The binder covers a largely hydrophobic patch of helices and neighbouring loops on a family 8 glycosyl hydrolase from an unclassified Paenibacillus. All structures and binding effects here are inferred by computation, not observed.

The target's sequence is: MINSIYNNYSSSTGLLPDFVVLSGGAYKPAPADFLEGANDGNYEYNSCRTPWRITTDYLISGDNRALNQLNQMNAWIKSKVNGNPGSIKDGYKLSGSVVGSYNSGAFYAPFGVSAMTSSANQSWLNSIWSKTAGSSNEGYYEDSIKLFSMIVMSGNWWTY

The 63-residue minibinder starts as: MRRFIARPEFAAYNNPELREYAVRFLEEAKKEYPDSEVRAFARDIAYLIYENDEDREDFLALI

Modelled complex:
Amino acid sequence: MINSIYNNYSSSTGLLPDFVVLSGGAYKPAPADFLEGANDGNYEYNSCRTPWRITTDYLISGDNRALNQLNQMNAWIKSKVNGNPGSIKDGYKLSGSVVGSYNSGAFYAPFGVSAMTSSANQSWLNSIWSKTAGSSNEGYYEDSIKLFSMIVMSGNWWTY
Amino acid sequence: MRRFIARPEFAAYNNPELREYAVRFLEEAKKEYPDSEVRAFARDIAYLIYENDEDREDFLALI
């Protein structure tokens, strides 16, 4: 599913949509107004943790397909915002077009986690860490994502 | 069991920014959730961040 969505819909961004449907034997981003609203097939509040989830899975598994997706994601978001995490928005089409208007930590903090895949991302990771650590409270959902992103960025993720 | 450390300067049990953020997060959570639920979550966070019981109890005393 993830590789099919990446290869067919988000190869330039590495992003995953909020919801996926199985239609005609193929996985596709959900249509608008499938479950929650207009952004159900876009990268939004149900999928904003996927940079964190893909990275933690990669750190455990070593799967090169996950690494390739994360490298593309890091390259895309850094270029999209000219290296400024304050310009990350709370919604994107899988093509990379902006659909959100707010700079939420639920979106910028997980990109700090995906930055962990390469030392070339060090300054980018540091800028996200500083923004996240110094950020104002938003709400329980957003603030919990910020906390867990900081835990992973500090190297405190346990495996069995 | 392994801890994965991305960079030495961010080691969790020596990172005051992480501690400060975690305390602030839990204090805000008290506004929405019962104390017993917040306290249970605080213990989970302490186990993620710290490797020994003394440091965990020091953290929990801030909550």

The binder's opening loop leads into a helix that lies across target L147 and M150, with a second helix alongside. Residues named below with numbers up to 51 are the binder's, and higher numbers are the target's.

The first trial is R3Y + L18A. R3, in the opening loop, only brushes target W157 and W158, while L18, in the first helix, rests on M150. The predicted effect on binding is a large impairment. The variant cannot be placed reliably on the target. Alanine probably leaves a hydrophobic gap, though R3Y may share the blame.

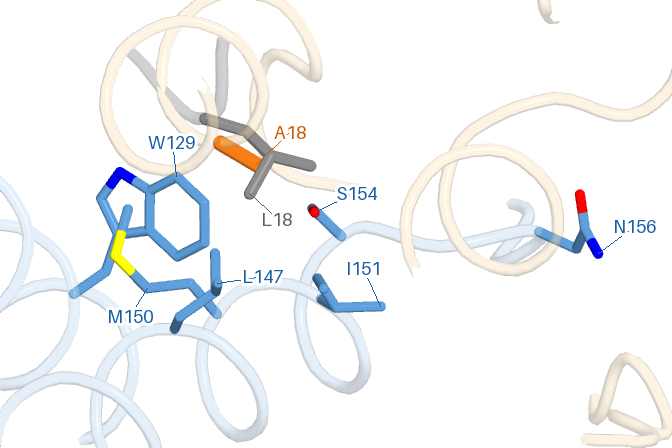
L18A near target M150 and I151, with the old side chain gray, the new one orange and target residues blue. Dashes in these pictures mark polar contacts in a single prediction; a bond that most other predictions lack is treated as absent in the text.

Next comes M1F + Y21L. M1 touches target Y160, and Y21, in the first helix, lies against K146, L147 and M150 while hydrogen bonding to the D143 backbone. As a result of these replacements, predicted affinity decreases. F1 finds no lasting partner, L21 loses the hydrogen bond, and binder F41 leaves F148. Leucine may fill this site less well than a ring.

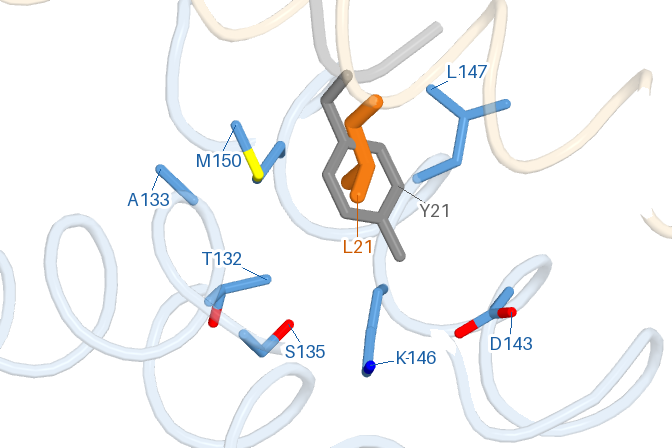
Y21L beside target D143, K146, L147 and M150.

In F4L + Y21F, the opening loop gives up a ring that rests on target L59 and M116, and Y21 gives up the hydroxyl that reaches D143. The computed outcome for engagement of the target is an improvement, making this the running best. F21 keeps tyrosine's other neighbours and adds A133, whereas L4 only grazes L59 and binder F10 leaves W129 and S154. The ring at 21 seems to matter more than the hydrogen bond, but either replacement could supply the gain.

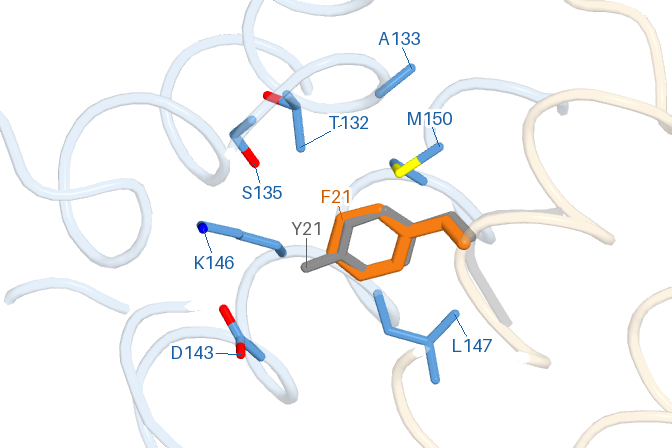
Y21F among target A133, D143, K146, L147 and M150.

L18M + L48Q replaces a leucine in each helix. L18 now touches target M150 and I151, and L48 also touches I151. Against the target, this variant is predicted to perform worse than the running best. The pose shifts, M18 adds W129, and Q48 adds W157 and a backbone hydrogen bond to W158. Putting a polar amide against I151 may cost more than these contacts return.

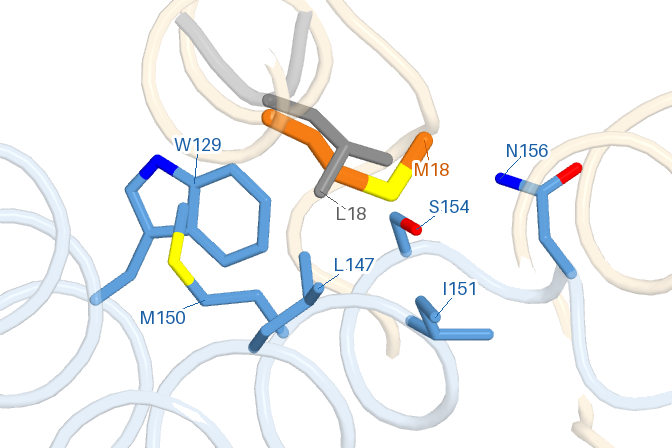
L18M near target W129, M150 and I151.

L4Y + R24E alters the light touch of L4 on target L59 and the hydrogen bond from R24, in the first helix, to the S135 backbone. In simulations of the complex, the variant is predicted to bind less favorably than the running best. Y4 merely skims M116, T117 and S118, and E24 makes no lasting contact. Glutamate cannot donate a hydrogen bond as arginine does, which may explain the loss.

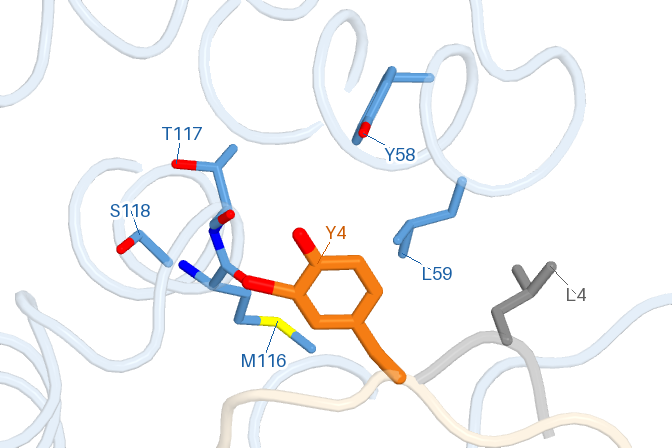
L4Y near target L59, M116, T117 and S118, with the old binder overlaid on the new pose.

R7S + F21L + I45V shrinks three side chains. R7 brushes target M116, Q122 and L125, F21 sits among A133, K146, L147 and M150, and I45, in the second helix, leans on L147. The modelled effect is a severe impairment. S7 hydrogen bonds to N126, but L21 loses A133 and K146, and V45 hardly reaches L147. Thinner packing around L147 is a plausible cause.

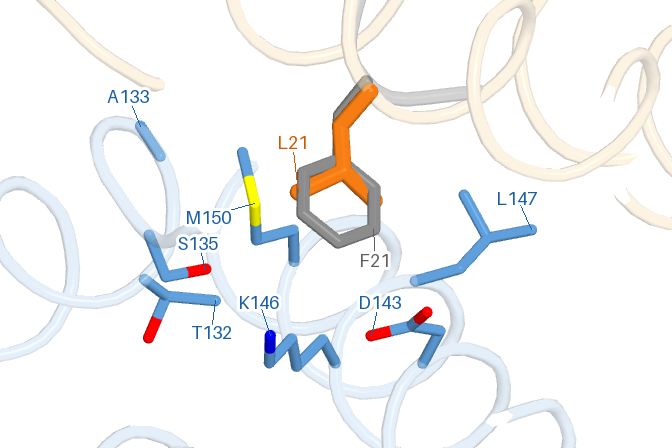
F21L near target A133, K146, L147 and M150.

L18F + E32F puts two rings into the first helix, where L18 meets target M150 and I151 and E32 grazes Y140. Predicted affinity falls as a result. F32 settles on Y140 and F18 gains W129 and L147, but F18 leaves I151 and binder I45 leaves L147. The added bulk may disrupt a fit that was already snug.

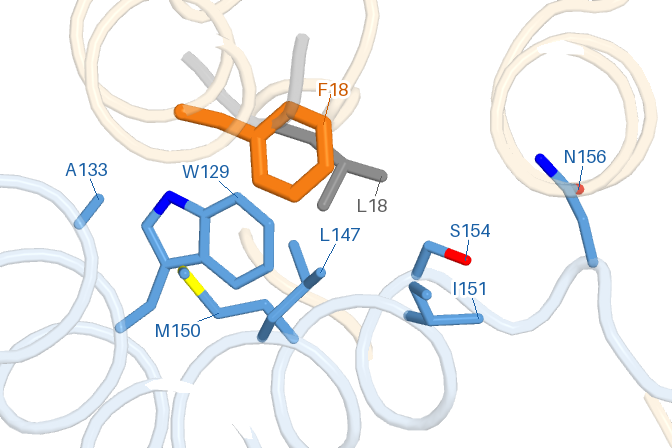
L18F near target W129, L147, M150 and I151.

E9I + F21L + R24E changes a loop residue with no regular partner, the ring over target L147 and M150, and the arginine bonded to S135. The computed outcome is a large loss. No dependable pose emerges, so contacts cannot explain it, although F21L and R24E have each appeared in other losing variants.

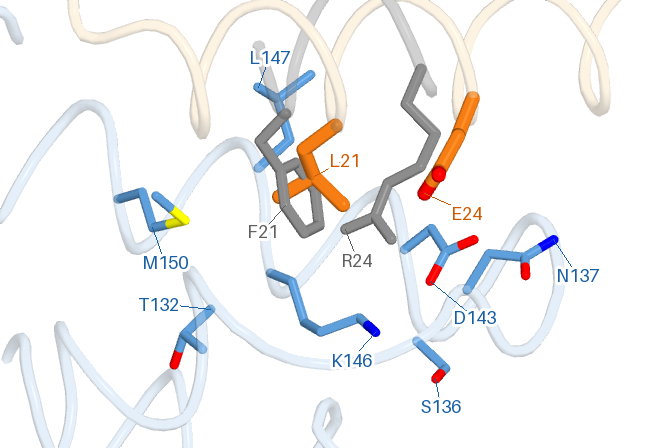
F21L + R24E near target N137, D143, L147 and M150.

In E17D + F21L + I45M, the same ring is replaced along with I45, which touches target L147, and E17, a first-helix residue that hydrogen bonds to W129 and lies against W129 and A133. This variant is expected to perform far worse than the running best. D17 and M45 keep their predecessors' contacts, while L21 loses A133. That points toward the ring again, but hardly accounts for so large a drop.

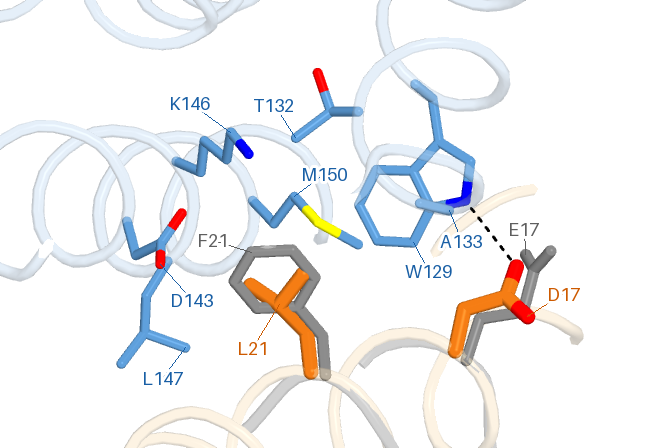
F21L + E17D near target W129, A133, L147 and M150.

L4Y + F25R + E51D involves L4, which grazes target L59, the currently unengaged E51, and F25, which reaches from the first helix to Y140, D143, S144 and L147. In simulations, the variant is expected to bind much less favorably. Y4 finds N156 and W158, and D51 brushes W158, but R25 retains only a faint touch on D143. Binder Y33 and F41 also lose Y140 and F148, respectively, suggesting that a charge at 25 unsettles a whole aromatic cluster.

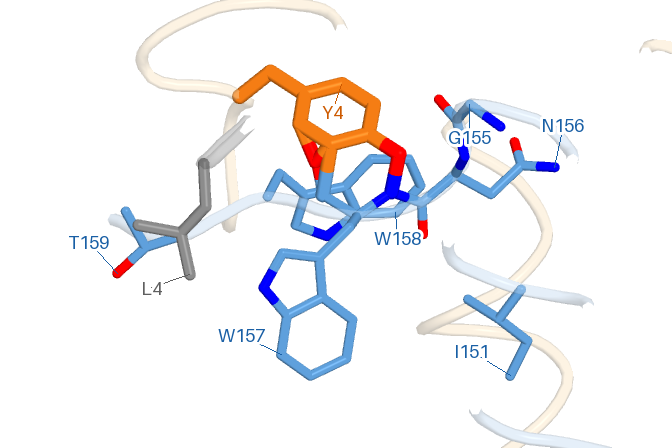
L4Y near target N156 and W158, with the old binder overlaid on the new pose.

Then comes R3K + I5F + I49Q. R3 now hydrogen bonds to the target's G155 backbone and rests on W158, I5 brushes M116 and G155, and I49, in the second helix, brushes N156. The prediction is a probable impairment. K3 makes no lasting contact, and F5 and Q49 stay marginal. Lysine may be a poor substitute for arginine's flat, hydrogen-bonding tip.

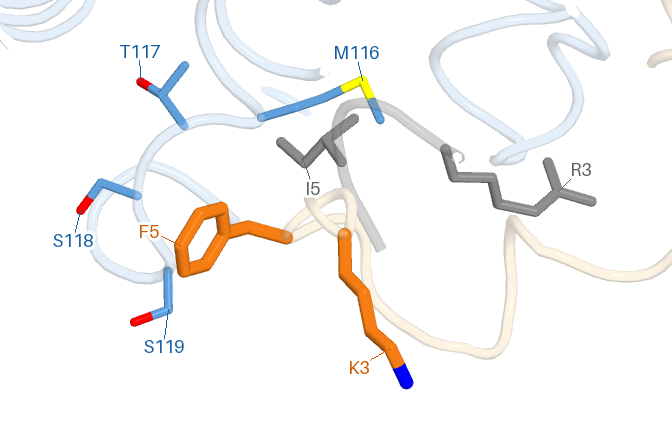
I5F + R3K with target M116, T117, S118 and S119, the old binder overlaid on the new pose.

L18Y + A29F enlarges two first-helix residues: L18, on target M150 and I151, and A29, just within reach of Y140. With these replacements, modelled affinity drops sharply. Y18 adds W129, S154 and a hydrogen bond to N156, and F29 meets Y140, but the pose shifts and binder Y33 loses Y140. Crowding may outweigh the new contacts.

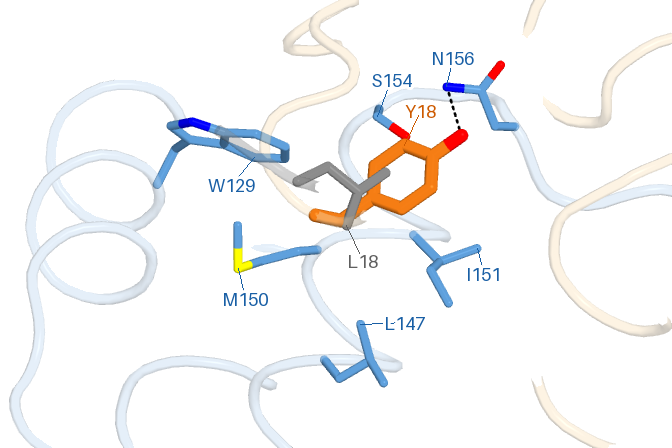
L18Y among target W129, M150, I151, S154 and N156.

L18S + F21V + L48M changes three hydrophobic residues that together cover target A133, K146, L147, M150 and I151. The predicted outcome for engagement is a heavy loss. The binder has no trustworthy placement, plausibly because serine and valine leave the middle of the patch underfilled.

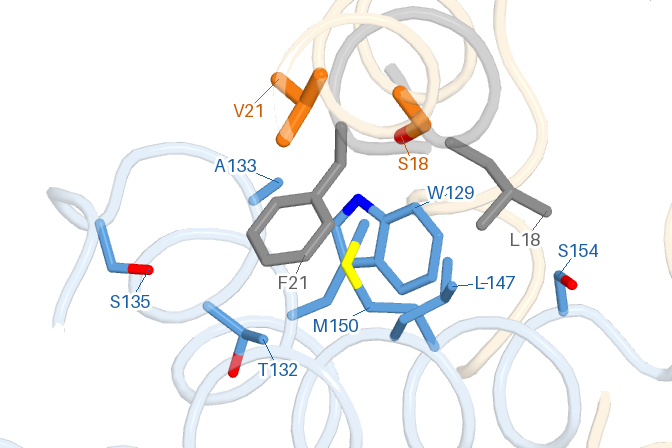
F21V + L18S near target W129, L147 and M150, with the variant overlaid on the earlier pose.

R3M + F21L replaces the arginine at target G155 and W158 and the ring among A133, K146, L147 and M150. The variant is computed to perform worse than the running best. M3 only skims L59 and M116, L21 loses A133, and binder F41 leaves F148. Binder E28 also comes close to the like-charged D143. Weaker anchoring and charge repulsion could both contribute.

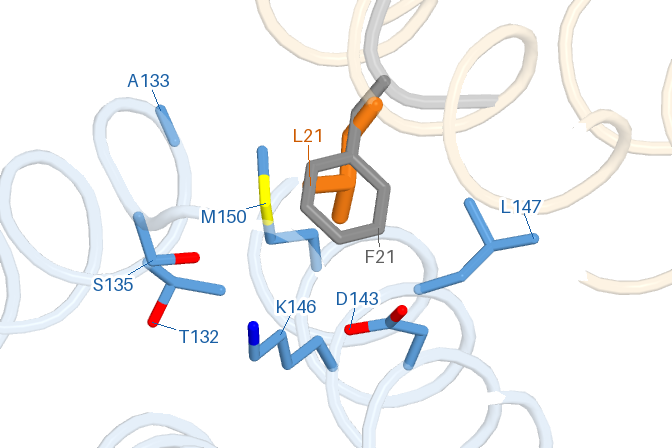
F21L beside target A133, D143, L147 and M150.

In I5L + A6P + E17Q, I5 starts out brushing target M116 and G155, A6 has no regular partner, and E17 engages W129 and A133. In simulations, the variant is predicted to bind more favorably, and it becomes the running best. The pose shifts: L5 nestles among T56, I60, V152 and W157, P6 covers L59 and I60, and binder M1 reaches T159 and Y160. Q17 keeps glutamate's contacts. Proline may stiffen the loop in a shape that buries leucine, although no replacement is tested alone.

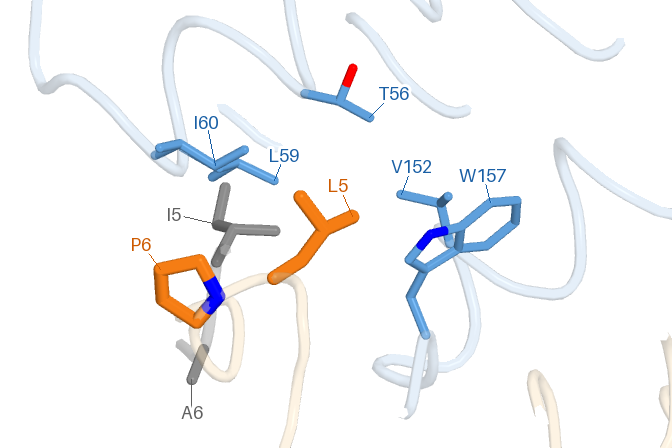
I5L + A6P near target T56, L59, I60, V152 and W157, with the old binder overlaid on the new pose.

L4E + F10W + Y47F acts on this new arrangement. L4 pairs backbones with target W157 and touches W157 and T159, F10 lies along M116 through S119, and Y47, in the second helix, meets Y160. The predicted effect is a major impairment. The pose shifts, E4 and F47 lose their partners, W10 moves to N126 and W129, and binder M1 and R2 let go of the target's tail. The loop's seating apparently depends on at least one of the replaced residues.

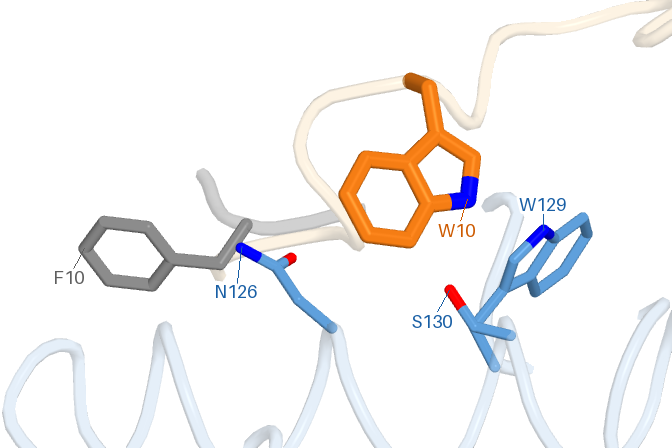
F10W near target N126, W129 and S130, with the old binder overlaid on the new pose.

The best design overall carries F4L + I5L + A6P + E17Q + Y21F. It is predicted to bind far better than the start, with a confidently modelled interface.

Its sequence is: MRRLLPRPEFAAYNNPQLREFAVRFLEEAKKEYPDSEVRAFARDIAYLIYENDEDREDFLALI

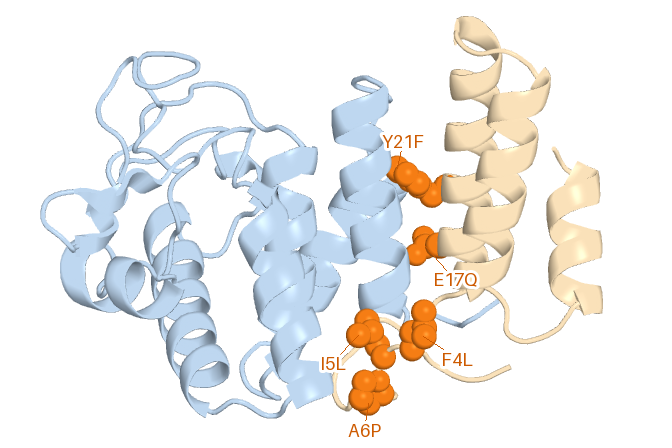
The whole final complex, with the target pale blue, the binder pale orange and side chains that differ from the start as orange spheres.

For this target, the predictions favor a well-fitted hydrophobic centre: phenylalanines at binder positions 21 and 25 around target L147, leucines at 18 and 48 against I151, and isoleucine at 45. In the opening loop, they favor L5 and P6 on the patch around target I60, with L4 and F10 on either side and the backbone paired to W157 and T159. At the edges, they favor arginines at binder positions 3 and 24 that hydrogen bond to the target's backbone, and a hydrogen-bonding side chain at 17 facing W129.

They disfavor aliphatic residues at 21, either smaller or bulkier residues at 18, a charge at 25, and extra rings crowded against target Y140. Because every trial combines replacements, these preferences are inferred from groups, and the most consistently repeated ones are to keep leucine at 18 and a ring at 21.